The target was a pyridoxamine 5'-phosphate oxidase putative domain-containing protein from Eubacteriales.

Target sequence: MAKMPKEVLDAVANEGVLKCLATINPAGVLNAVVVGTLTALDEETIAFGDLKLGKTKDNLLQTKNFTVTVFTPQMQSYQLKCAFQEFQETGPLAEQFNEAVWSKIKMQIRAVGIGKVEEIYSASLNNPGVKIA

Starting minibinder sequence: GKKSYYEFRNFVAEITRSSPNKITIRFEVTLFDSPDDPKTVYLYLVATRDGNRVNASIYVDGKPLTEDELSDLFAALFAAADAADDDD

All structures and changes in binding described here were computational predictions, and none was checked by experiment.

The first design changed binder phenylalanine 78 to glutamine and alanine 83 to leucine. Phe78, in the helix, had rested on target Gly36 and Thr37, while Ala83, in the following loop, had no lasting contact. The predicted effect was positive, and this design became the baseline. Gln78 hydrogen-bonded to the target backbone at Glu15, Val17 and Lys19, and Leu83 reached target Ile105 and Met107, with a backbone hydrogen bond to Lys52. Either satisfying exposed backbone groups or covering nonpolar surface could have accounted for the gain.

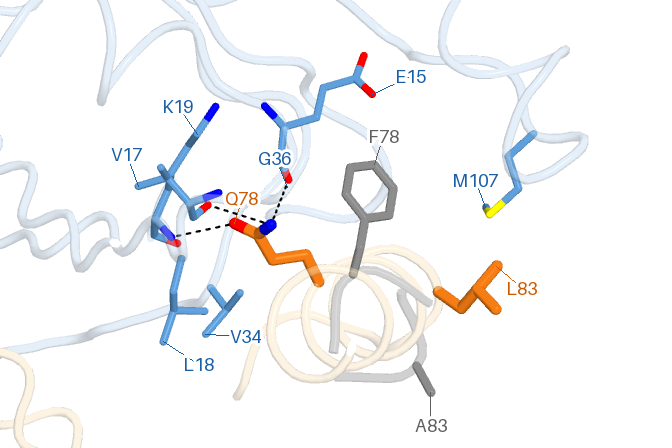
Phenylalanine 78 to glutamine and alanine 83 to leucine, with old side chains gray, new ones orange, and target residues including Glu15, Val17, Lys19 and Met107 blue. The close-ups each come from a single predicted structure, whose polar contacts are dashed; only those that persist from model to model count as bonds in the text.

Within the binder helix, the next design changed phenylalanine 74 to isoleucine and glutamine 78 to lysine. Phe74 had lain against target Leu18 and Phe71 through Pro73, near the backbone held by Gln78. The pair was predicted to be neutral, and the baseline stood. Ile74 covered the same patch plus target Val17, while Lys78 kept only the bond to Glu15. Apparently the aromatic ring was dispensable, and here so were some of the glutamine's bonds.

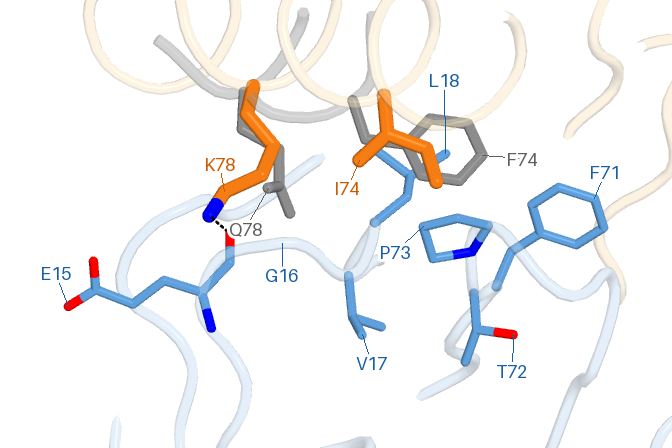
Phenylalanine 74 to isoleucine and glutamine 78 to lysine, beside target Glu15 through Leu18 and Phe71 through Pro73.

Two binder strand replacements followed, arginine 17 to serine and aspartate 50 to phenylalanine. Arg17 had hydrogen-bonded to the backbone of target Leu30, near the like charge of Lys55, and Asp50 had grazed target Lys81. The design was predicted to destabilize the complex greatly relative to the baseline. Neither new residue held a contact, and binder Asn52 and Arg53 lost hydrogen bonds to the target. Serine was probably too short to replace arginine, although its share of the loss was not isolated.

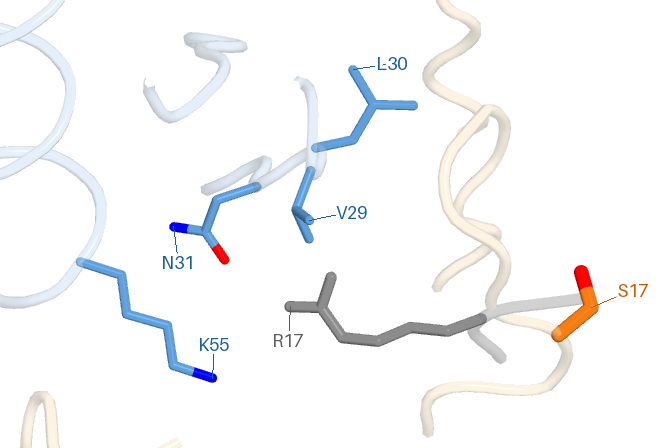
Arginine 17 to serine, with target Val29, Leu30, Asn31 and Lys55.

Another design changed binder leucine 45 to phenylalanine, aspartate 50 to asparagine, tyrosine 59 to glutamine and aspartate 86 to tyrosine. In the strands, Leu45 had touched target Cys20 and Ala32, Asp50 had brushed Lys81, and Tyr59 had no steady partner. Asp86, in the tail, had hydrogen-bonded to target Gly54, Lys55 and Thr56. The predicted effect was strongly negative. Phe45 added target Leu21 and Ala22, but the other new residues made no stable contact. Losing the aspartate's hydrogen bonds plausibly outweighed any extra packing.

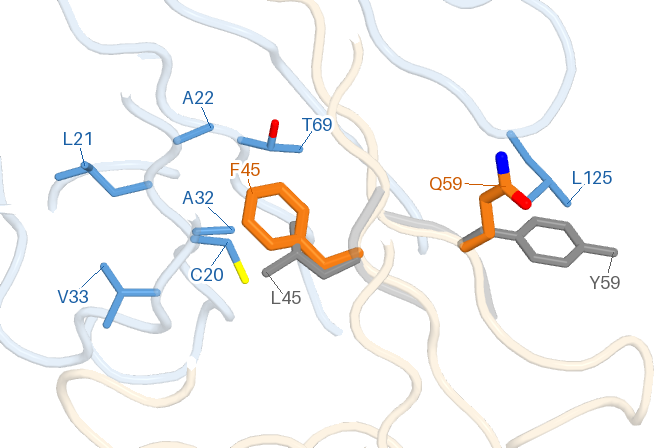
Leucine 45 to phenylalanine and tyrosine 59 to glutamine, with target residues including Cys20, Ala22, Ala32 and Leu125.

Binder proline 20 to arginine was then paired with leucine 45 to valine. The loop proline had only skimmed target Gly28, whereas the leucine had spanned Cys20 and Ala32. These replacements were predicted to be deleterious. Arg20 bonded to the backbone of target Ala27, but Val45 no longer reached Ala32. The shorter side chain may have left a gap, or the loop may have missed proline's rigidity.

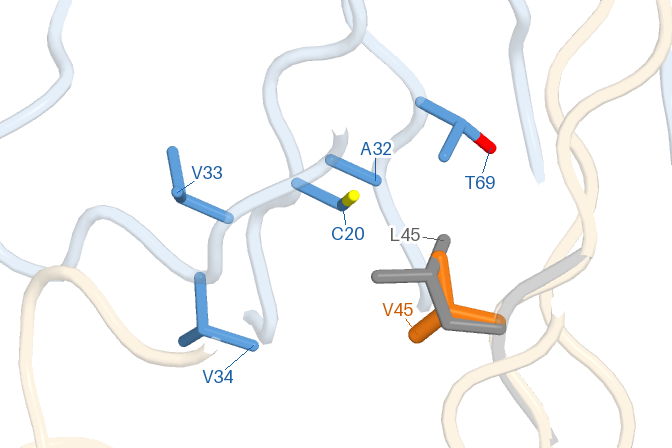
Leucine 45 to valine, among target Cys20, Ala32, Val33, Val34 and Thr69.

Changing binder phenylalanine 74 to lysine and aspartate 86 to threonine involved the residues facing the target's Leu18 and Phe71 patch and its Gly54 to Thr56 segment, respectively. Against the baseline, the predicted effect was negative. Lys74 exchanged the packing for a hydrogen bond to the backbone of target Glu15, and Thr86 merely brushed Lys52 and Gly54. That bond probably could not repay an uncovered nonpolar patch and a loosened tail.

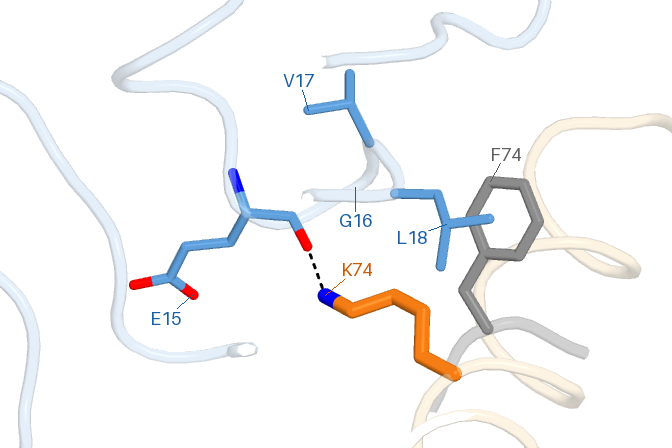
Phenylalanine 74 to lysine near target Glu15 through Leu18, with the old binder laid onto the new pose.

The next design changed binder isoleucine 58 to arginine, glutamate 67 to aspartate, glutamine 78 to valine and aspartate 85 to glutamate. Strand residue Ile58 had nestled against target Leu18 and Thr69 through Phe71, and helix residue Glu67 against Pro73 and Gln74. Gln78 had bonded to target backbone, and Asp85 had grazed Lys52. The combination was predicted to be highly deleterious. No reliable binding arrangement emerged, so contacts could not explain the result, though placing a charge in the largely nonpolar surroundings of position 58 was a plausible cause.

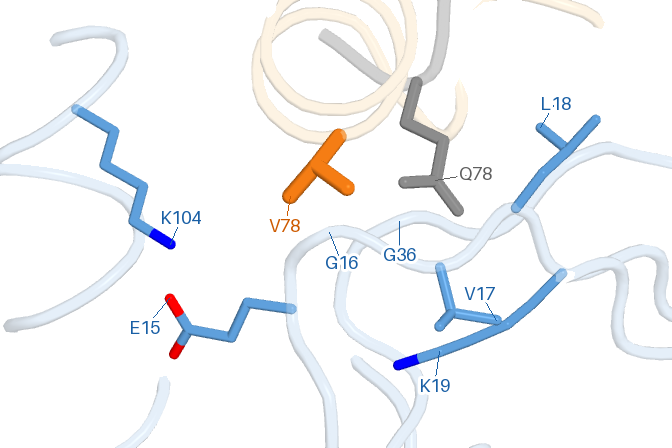
Glutamine 78 to valine, with target Glu15 through Lys19, Gly36 and Lys104.

Binder alanine 47 to valine was tried alongside aspartate 86 to tyrosine. From its strand, Ala47 had lightly touched target Ala22, Leu30 and Ala32, while Asp86 had held Gly54 through Thr56. A large destabilization of the complex was predicted. Val47 packed against target Ala22 and Leu30, and Tyr86 lay on Val33 and Val34 with a backbone hydrogen bond to Asn31. Every design lacking Asp86 had fared worse, suggesting that its small charged side chain mattered, although it was never replaced alone.

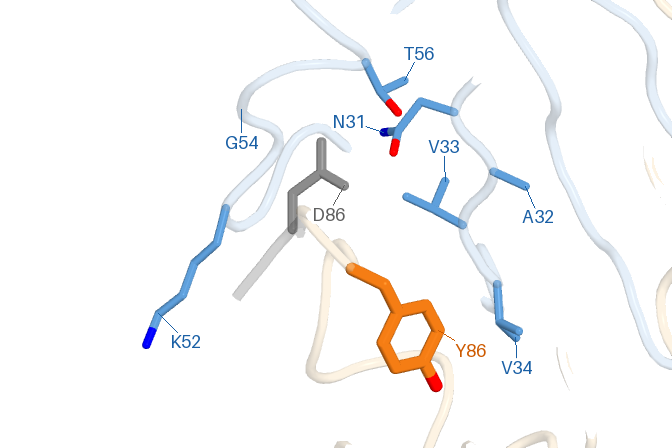
Aspartate 86 to tyrosine, with target Asn31 through Val34, Lys52, Gly54 and Thr56.

Binder isoleucine 23 to leucine came next, with aspartate 88 to asparagine. Strand residue Ile23 had contacted target Leu30, and the terminal Asp88 had made a backbone hydrogen bond with Lys55. The replacements were predicted to be beneficial, and both entered the baseline. Leu23 touched target Asn31 as well as Leu30, Asn88 kept the bond, and binder Arg17 no longer sat near target Lys55. A closer fit or reduced charge repulsion may have contributed.

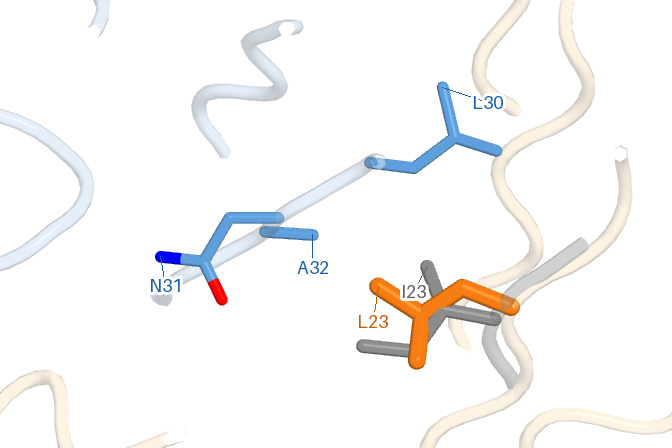
Isoleucine 23 to leucine, beside target Leu30, Asn31 and Ala32.

From this baseline, a design changed binder leucine 23 to methionine and arginine 53 to lysine. Leu23 had covered target Leu30 and Asn31, while strand residue Arg53 had touched Asn65, bonded to the Cys82 backbone and formed a salt bridge with Glu118. The predicted effect was negative. Met23 shifted to target Asn31 and Ala32, Lys53 found no steady partner, and binder Ile25 and Leu45 lost hold of Ala32. Positive charge alone may not have substituted for arginine's branched group, or methionine may have disturbed its neighbors.

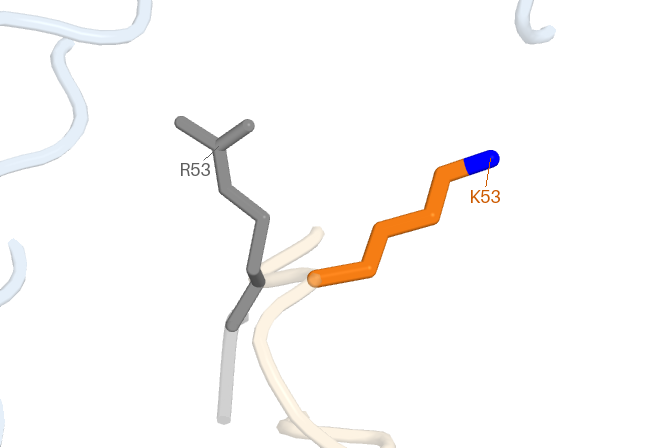
Arginine 53 to lysine, with the old binder laid onto the new pose.

Another design changed binder asparagine 21 to phenylalanine, leucine 43 to valine, glutamate 67 to leucine and alanine 81 to tyrosine. On the target, these residues had respectively grazed Leu30, touched Leu18, hydrogen-bonded to Gln74 and rested on Val34. Together the replacements were predicted to destabilize the complex. The aromatic rings gained no new partners, Val43 scarcely reached target Leu18, and Leu67 lay on Pro73 and Gln74 without the hydrogen bond. The added bulk seemingly bought too little to offset the weakened contacts.

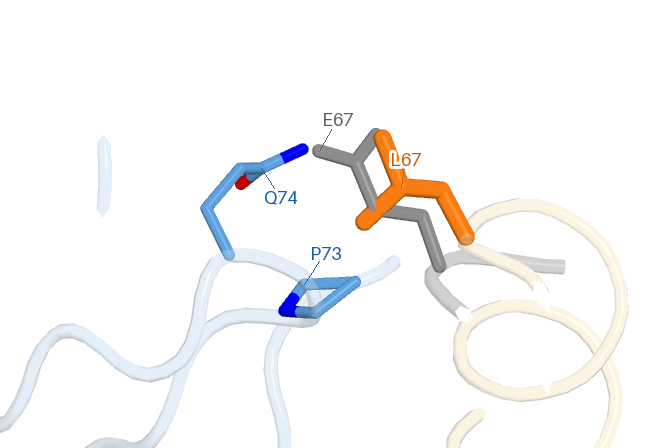
Glutamate 67 to leucine, beside target Pro73 and Gln74.

Binder arginine 49 to lysine was combined with leucine 77 to asparagine. The strand arginine had stretched across target Ile24, Gly28 and Leu30, and the helix leucine had met Leu18. This design was predicted to be strongly deleterious. The binder shifted on the target, with Lys49 retaining only Ile24 and Asn77 bonding to the Val17 backbone. Reduced packing at separate sites probably undermined the original seating.

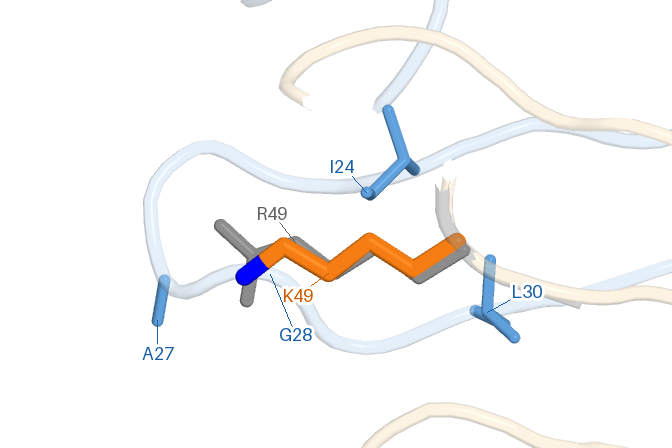
Arginine 49 to lysine, with target Ile24, Ala27, Gly28 and Leu30.

The following design changed binder alanine 56 to leucine, aspartate 61 to arginine, proline 64 to aspartate and alanine 81 to proline. Strand residue Ala56 had touched target Thr69 and made a backbone hydrogen bond with Gln79, and loop residue Ala81 had met Val34. The other two had no regular contact. The set was predicted to stabilize the complex and became the baseline. Leu56 extended to target Cys20, Leu21 and Ala22 and added a backbone bond to Thr69, while Pro81 lay against Leu51, Lys52 and Met107. Binder Arg61 and Asp64 remained unengaged. Filling space beside the strand and redirecting the tail were both plausible reasons.

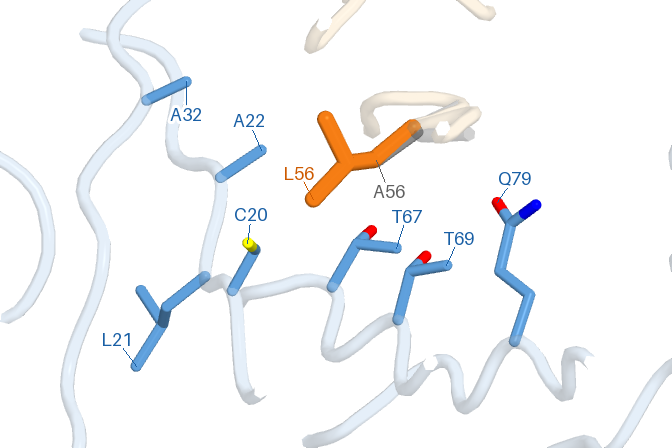
Alanine 56 to leucine, among target residues including Cys20, Leu21, Ala22, Thr69 and Gln79.

Binder proline 20 to asparagine was then tested with valine 54 to arginine. Pro20 had skimmed target Gly28, while strand residue Val54 had sat among Ala22, Thr23, Ile24 and Leu30, with a backbone bond to Thr67. The predicted effect was severely negative. The binder could not be placed with confidence, leaving its new contacts unknown. A long, charged arginine probably could not occupy the valine's compact, mostly nonpolar site.

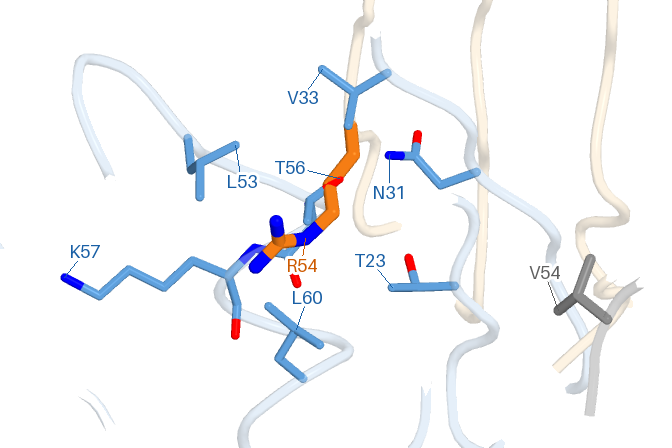
Valine 54 to arginine, with the variant laid onto the earlier pose near target residues including Thr23, Asn31, Val33 and Thr56.

A further design changed binder phenylalanine 27 to methionine, leucine 45 to tyrosine, aspartate 50 to leucine and aspartate 82 to histidine. The first three, all in strands, had respectively touched target Val34, touched Cys20 and formed a salt bridge with Lys81. Asp82, in the tail, had bonded to the target backbone from Leu51 through Leu53. The design was predicted to be deleterious. Tyr45 added target Leu18 and Val34, but Met27 hardly reached Val34, and Leu50 and His82 were disengaged. Lost polar contacts may again have outweighed broader packing at position 45.

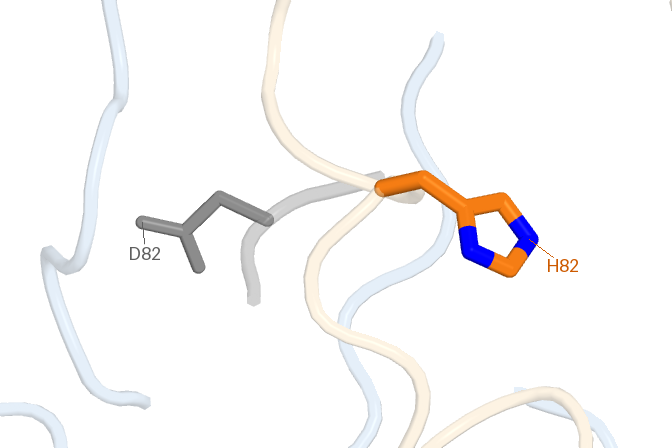
Aspartate 82 to histidine, with the old binder laid onto the new pose.

Binder phenylalanine 74 to isoleucine reappeared with aspartate 87 to leucine. Phe74 had still covered target Leu18 and Phe71 through Pro73, whereas Asp87 had no stable partner. The predicted effect was neutral, so the baseline was retained. Ile74 kept most of the patch, trading target Thr72 for Val17, and Leu87 stayed free. This reinforced the inference that position 74 needed nonpolar bulk more than an aromatic ring.

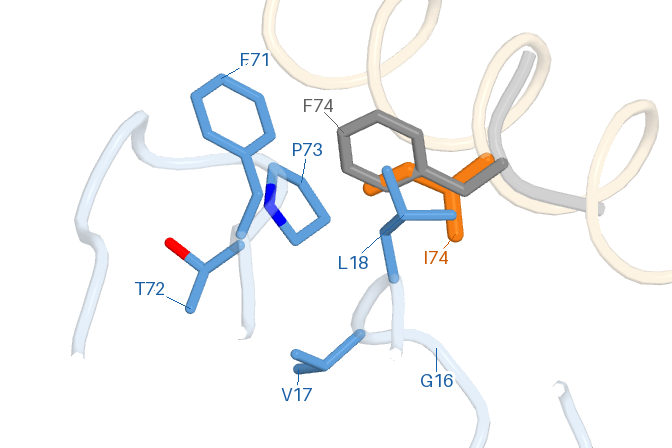
Phenylalanine 74 to isoleucine, with target Gly16 through Leu18 and Phe71 through Pro73.

The best design overall carried Leu23, Leu56, Arg61, Asp64, Gln78, Pro81, Leu83 and Asn88. Together these replacements were predicted to be highly beneficial relative to the start, and the interface was modelled with confidence.

Final sequence: GKKSYYEFRNFVAEITRSSPNKLTIRFEVTLFDSPDDPKTVYLYLVATRDGNRVNLSIYVRGKDLTEDELSDLFAALQAAPDLADDDN

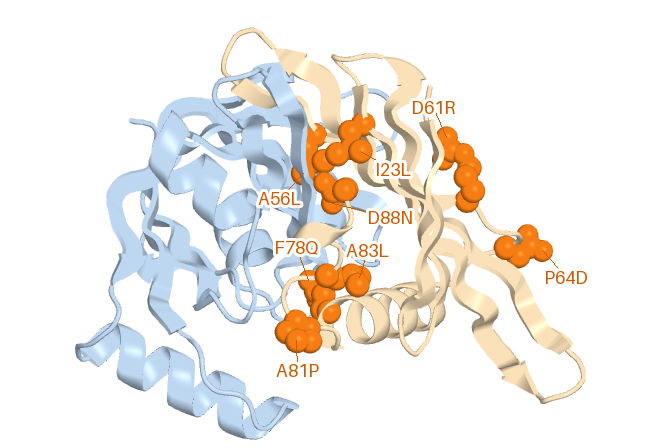
The whole final complex, with the target pale blue, the binder pale orange and side chains that differ from the start as orange spheres.

The predictions favored a binder strand held by backbone hydrogen bonds, with nonpolar Val54, Leu56 and Ile58 covering the target from Leu18 to Ile24 and around Thr69 and Phe71. Beside it, they favored binder leucines at 23, 43 and 45, phenylalanine at 27, and arginines at 17, 49 and 53. The binder helix was best served by phenylalanine or isoleucine at 74, leucine at 77 and a hydrogen-bond donor such as glutamine at 78. In the tail, they favored Pro81 followed by aspartates facing target Leu51 through Thr56, a role shared in the final model by binder Asp82, Asp85 and Asp86.

Designs were disfavored when they put charged or polar residues at binder positions 54, 58, 74 or 77, shortened the interface arginines, resized Leu45, or removed a tail aspartate bonded to target backbone. Because replacements always came in groups, each preference remained an inference from their combined predicted effects.